# Side-chain replacements in a minibinder against a YlbF family regulator

The binder covers a largely helical surface on a YlbF family regulator from Streptomycetaceae. Arginine and lysine side chains crowd one stretch of this surface, next to a small nonpolar patch and a group of acidic residues. The binder itself is a helical miniprotein of 93 residues. All structures and binding outcomes described here come from computation rather than measurement.

Target sequence, possibly a single domain: MSDEARPHAAPPGWPPPVPPPGAEGWEREAQRWLWELLPVAYRRYELLHRQPVLLARQVLLQVEAELVALRKGYRSARVDLAGLEMEPAVVEEALRLYAAESDRLHELARQARTVTDALVHGAAQPGPGGPG

Starting binder sequence: FRYSLRDVTADDFDDFARDFERYNRRRYGDSRDDGRYSRRQGRDIYFAFFAVVDELEDRGDRRGAREARRRAERRLRENGINPRDYRDEYDRF

This is the structural model for those sequences.
Amino acid sequence: MSDEARPHAAPPGWPPPVPPPGAEGWEREAQRWLWELLPVAYRRYELLHRQPVLLARQVLLQVEAELVALRKGYRSARVDLAGLEMEPAVVEEALRLYAAESDRLHELARQARTVTDALVHGAAQPGPGGPG
Amino acid sequence: FRYSLRDVTADDFDDFARDFERYNRRRYGDSRDDGRYSRRQGRDIYFAFFAVVDELEDRGDRRGAREARRRAERRLRENGINPRDYRDEYDRF
């Protein structure tokens, strides 16, 4: 009778705030989590509300673009910030910022990829009595 | 320090490098470093030199990037800076 309520295990790399795939409401919570990762202006685009896989793809594009920017920022900072006459302590703090954000975004990209895979799999193989 | 990465050419590399090394010594104190670069200074110099190489490549100046790389590697060796100590960190980004 209550076997249908069994907890679902989260895949490796799943974002902790999102219920595991297959759990009640997981797709809605995954979409909420994805929206928090985009600039607010994207919420005006109805297509992203209707197509969760496209929403997830947009998040991955943004995160990957930000990683490219952080790489350029980290590699160039010692020259360009010196050229802007920044104090050495400010340059060191910027380097720490770029490194920390890079680490955070690499983890975020991994999490977003796992959510994307689950959304794609669910869209391709809807089961009887599956999520809605 | 008066260089921007967008302005450095392969022909300017040695002047750029000398100026950055001087800037780097002032930034981290040169009073008691025994005339040798610390690990932090070496990392900063490595990153600055290869940022120029990358900028030249991004501009499509492959010949200039190759020349700048040769000059960078020679100058790093002259300063006792082993590129292998920093290459993985640079490439990780």

Each step makes replacements in the best design so far and is judged against it.

## 1. A48->L

Carrying A48->L, the binder is predicted to attach far less firmly. A48, in its second helix, only grazes target V79, and with leucine no reliable bound arrangement emerges. There may be too little room for a larger side chain. Alanine stays.

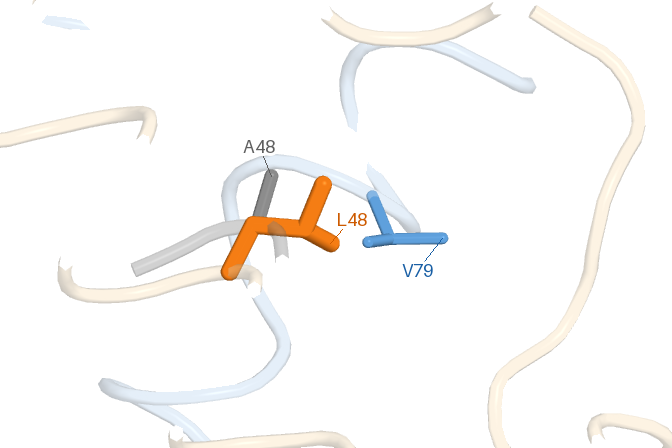
A48->L beside target V79, with the old side chain gray, the new one orange and the target blue. Only one of the repeated predictions is pictured each time, with dashes for its possible hydrogen bonds; a bond that most other predictions lack is treated as absent in the text.

## 2. D44->Y

The D44->Y variant looks, in the prediction, like a better binder than the starting design. In the second helix, D44 forms a salt bridge with target R78 but lies near the like charge of target E92. Tyrosine rests against target R78, V91 and E92 and hydrogen-bonds to E92. Relief of repulsion and broader packing probably outweigh the lost salt bridge. Elsewhere, binder F1 and R27 gain polar contacts, while L5 lets go of target D80. Y44 is carried forward.

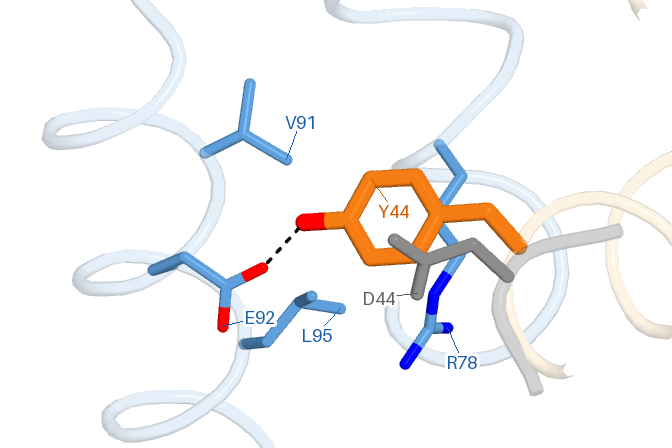
D44->Y with target R78, V91, E92 and L95.

## 3. Y23->F

Y23->F leaves the modelled complex about as stable as before. Either ring, projecting from the first helix, lies against target A82, so the hydroxyl seems dispensable. Binder R27 loses its salt bridge to target E87 at no evident cost. Tyrosine is retained.

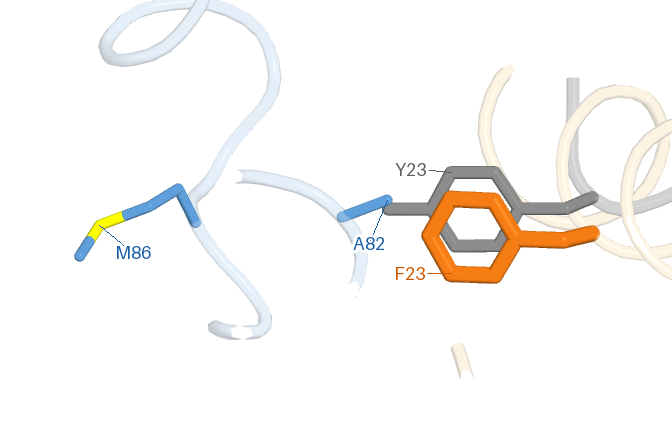
Y23->F with target A82 and M86.

## 4. R27->I

Once R27->I is in the sequence, predicted affinity is lower. From the first helix, R27 reaches a target loop, hydrogen-bonding to the M86 backbone and pairing with E87. Isoleucine preserves the packing against target P88 but can make neither polar contact, which likely explains the decline. Arginine stays.

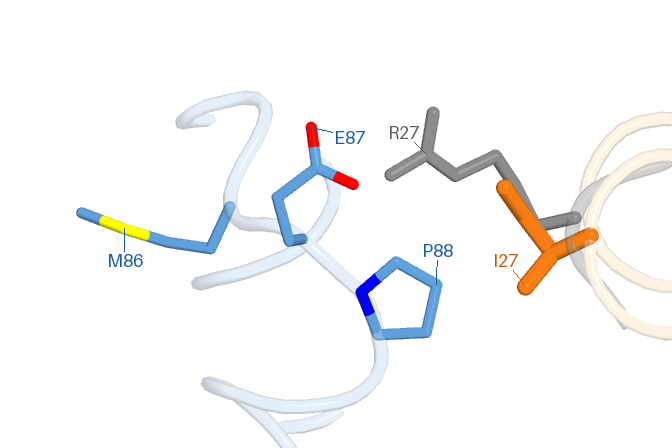
R27->I with target M86, E87 and P88.

## 5. F16->L + Y44->W

With F16->L + Y44->W, the binder is computed to underperform the best design so far by a wide margin. Leucine loses the hold that F16, in the first helix, has on target V79, whereas tryptophan keeps the partners of Y44. This points toward position 16, although the bulkier ring could also contribute. Neither replacement is kept.

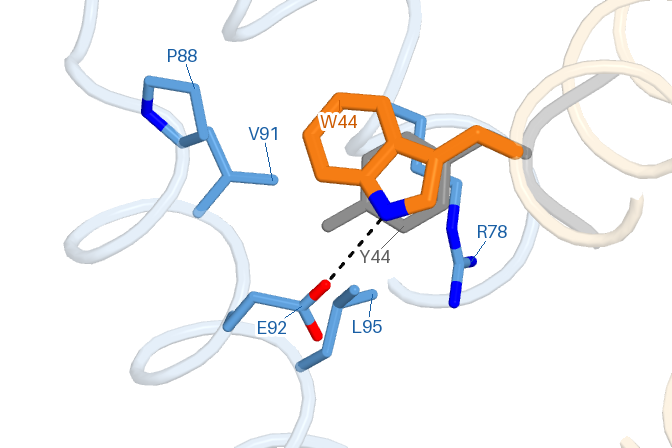
Y44->W with target R78, P88, V91, E92 and L95.

## 6. Y23->N

Carrying Y23->N, the binder is expected to hold the target less firmly. Asparagine scarcely reaches target A82, against which tyrosine packs. Since phenylalanine is tolerated, the nonpolar ring appears to be the useful part. Y23 remains.

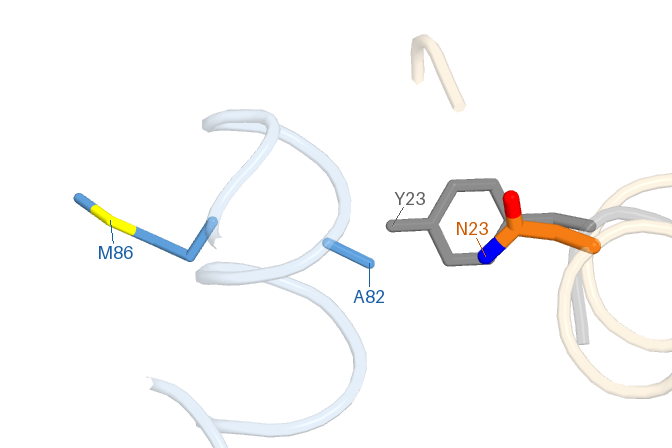
Y23->N with target A82 and M86.

## 7. F47->W

The F47->W variant is modelled as a worse binder than the best design so far. Both rings, on the second helix, contact target Y74, R75 and R78, so the local partners do not explain the result. Binder F1 and Y44 lose contacts, perhaps because the larger ring shifts the fit. F47 stays.

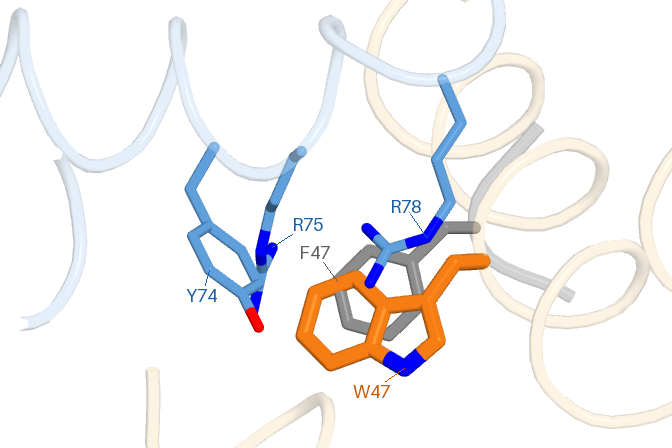
F47->W with target Y74, R75 and R78.

## 8. F93->E

F93->E destabilizes the predicted complex. The binder's terminal F93 lies against target R71, Y74, A99 and S102, with a backbone hydrogen bond to R71. Glutamate retains only the Y74 contact, and the lost packing may go uncompensated. The replacement is dropped.

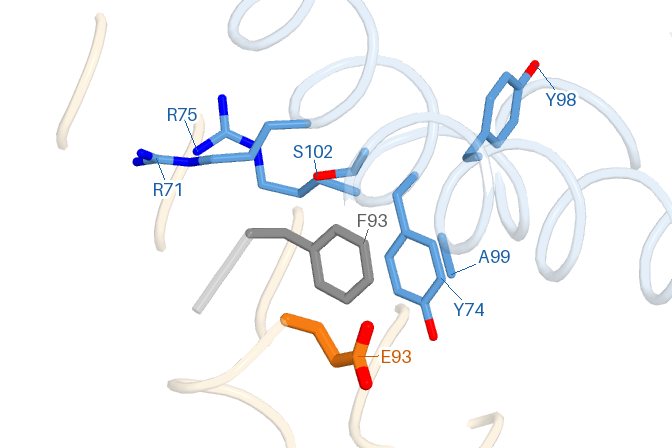
F93->E with target R71, Y74, A99, S102 and their neighbours.

## 9. Y90->W

Once Y90->W is in place, computed affinity is higher. In the fourth helix, tryptophan keeps tyrosine's packing and backbone hydrogen bond with target R75, and its broader ring may suit the flat, charged end of arginine better. Nearby, binder E89 gains packing with target Y74 and a salt bridge to R78, while binder R92 pairs with target D103. W90 is carried forward.

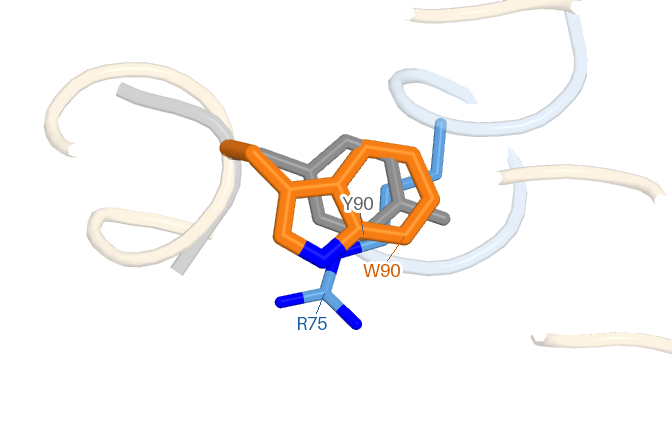
Y90->W with target R75.

## 10. R40->K + F47->I

With R40->K + F47->I, the binder is predicted to underperform the best design so far. Lysine, in the second helix, forms a salt bridge with target E92, which arginine only brushes. Isoleucine, however, loses the contact with target Y74. That loss may dominate, but the effects are not separated, and both replacements are discarded.

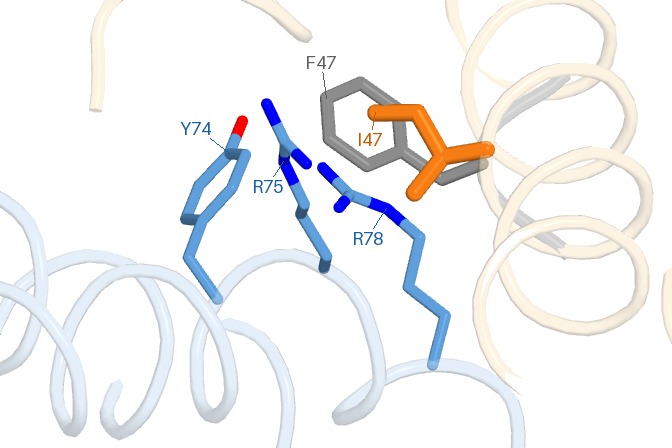
F47->I with target Y74, R75 and R78.

## 11. L5->F

Carrying L5->F, the binder is expected to attach about as firmly as before. In the opening loop, phenylalanine keeps leucine's contacts with target S76 and V79 and adds D80. Other contacts form too, but binder F1 and Y44 lose some packing, possibly offsetting the gains. Leucine stays.

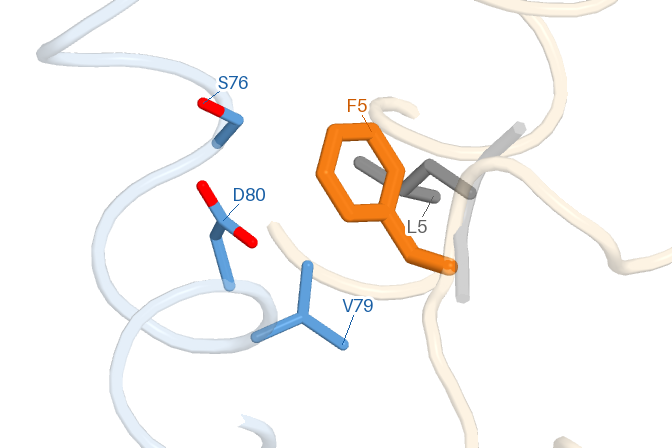
L5->F with target S76, V79 and D80.

## 12. Y28->V + F93->D

The Y28->V + F93->D variant looks, as modelled, like a better binder than the best design so far. Valine, in the first helix, largely withdraws from target P88. Aspartate exchanges the contacts of F93 for a backbone hydrogen bond to target S102 and packing against H106, and binder R40 now pairs with target E92. These new contacts may supply the compensation that glutamate lacks in step 8, though neither replacement can be credited alone. Both are carried forward.

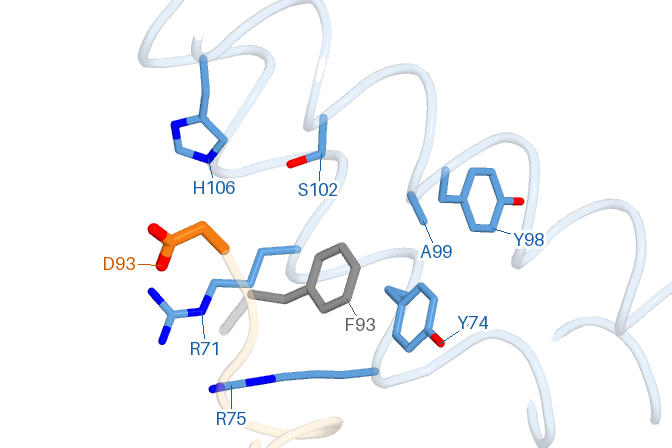
F93->D with target R71, Y74, A99, S102, H106 and their neighbours.

## 13. E89->M

E89->M is predicted to destabilize the complex. In the binder's fourth helix, E89 hydrogen-bonds to target Y74 and pairs with R78. Methionine merely skims target S102 and D103, and binder W90 shifts its packing from target R75 to L70 and R71. The carboxylate probably helps to position this helix, and it is retained.

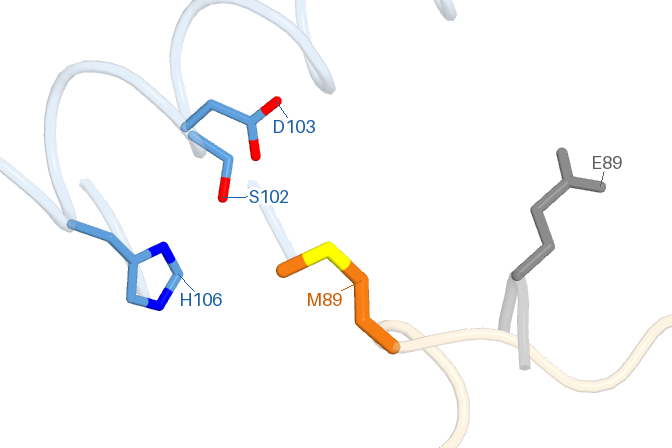
E89->M with target S102, D103 and H106, the old binder superimposed on the new pose.

## 14. F16->I + R40->E

Once F16->I + R40->E is introduced, expected affinity is lower. Isoleucine, like leucine earlier, fails to maintain contact with target V79. Glutamate turns the salt bridge with target E92 into a meeting of negative charges. Either could be responsible, and neither is kept.

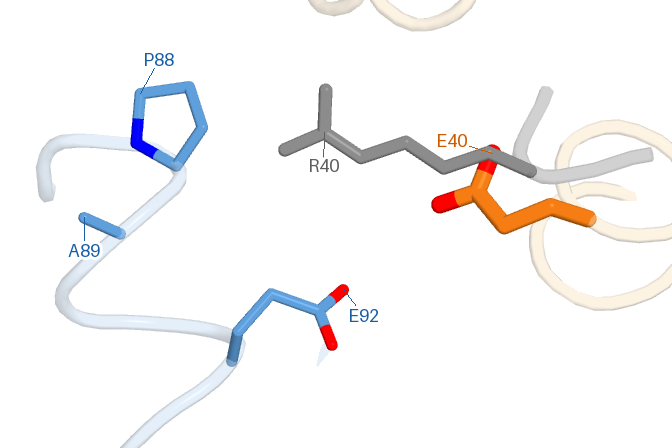
R40->E with target P88, A89 and E92.

## 15. W90->D

With W90->D, predicted binding falls far short of the best design so far. Aspartate makes a salt bridge with target R75 but gives up tryptophan's packing and backbone hydrogen bond, and binder F47 also leaves that arginine. Covering R75 with rings seems to matter more here than offering it another opposite charge. Tryptophan stays.

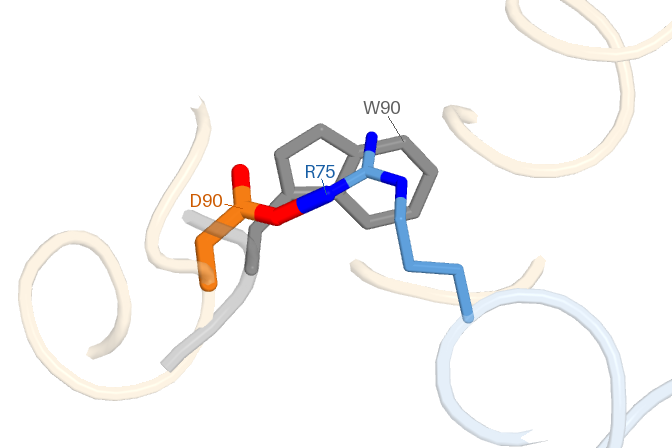
W90->D with target R75.

## 16. D93->H

Carrying D93->H, the binder is computed to attach with roughly equal firmness. Histidine leaves target S102 and H106, instead contacting Y74 and A99 and making a backbone hydrogen bond to R71. The terminus apparently has alternative resting places of similar value. D93 remains.

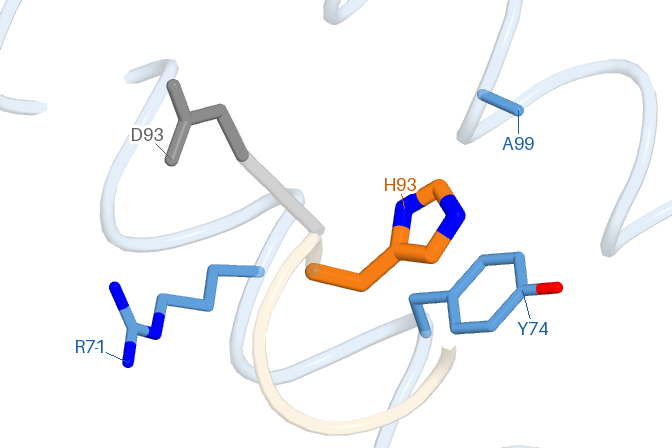
D93->H with target R71, Y74 and A99, the old binder superimposed on the new pose.

## The resulting design and the target's preferences

The best design overall carries Y28->V + D44->Y + Y90->W + F93->D. It is predicted to bind far better than the start, with a confidently modelled interface.

Final binder sequence: FRYSLRDVTADDFDDFARDFERYNRRRVGDSRDDGRYSRRQGRYIYFAFFAVVDELEDRGDRRGAREARRRAERRLRENGINPRDYRDEWDRD

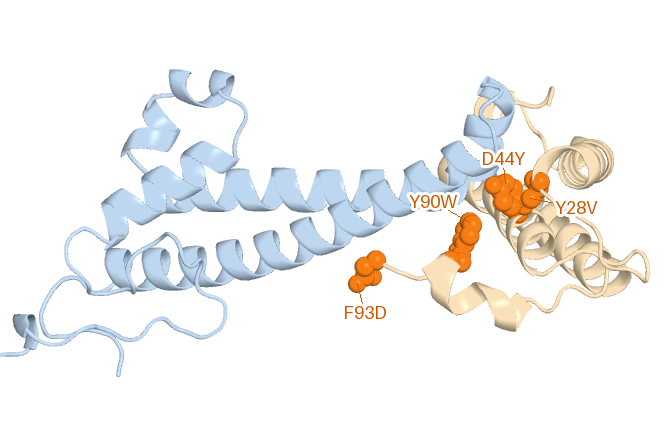
The final complex, with the target pale blue, the binder pale orange and side chains that differ from the start as orange spheres.

The predictions favor aromatic side chains against the target's arginines: tryptophan at binder position 90 on R75, phenylalanine at 47 across Y74, R75 and R78, and tyrosine at 44 between R78 and E92. The target's nonpolar V79 and A82 are covered by binder F1, L5, F16, F20 and Y23. Either tested ring serves at 23, while the case for phenylalanine at 16 rests on paired replacements.

Around this core, the models favor complementary charges. Binder R27 and R40 meet target E87 and E92, binder E89 meets target R78, and binder D54, E55, D58 and D91 face target K72 and R75. Position 93 accepts aspartate or histidine alongside V28, although glutamate fares worse than phenylalanine alongside Y28.

The predictions argue most strongly against leucine at 48 and aspartate at 90. They also discourage enlarging the ring at 47, removing the ring at 23, making 27 or 89 nonpolar and, more tentatively, placing an acidic side chain beside target E92.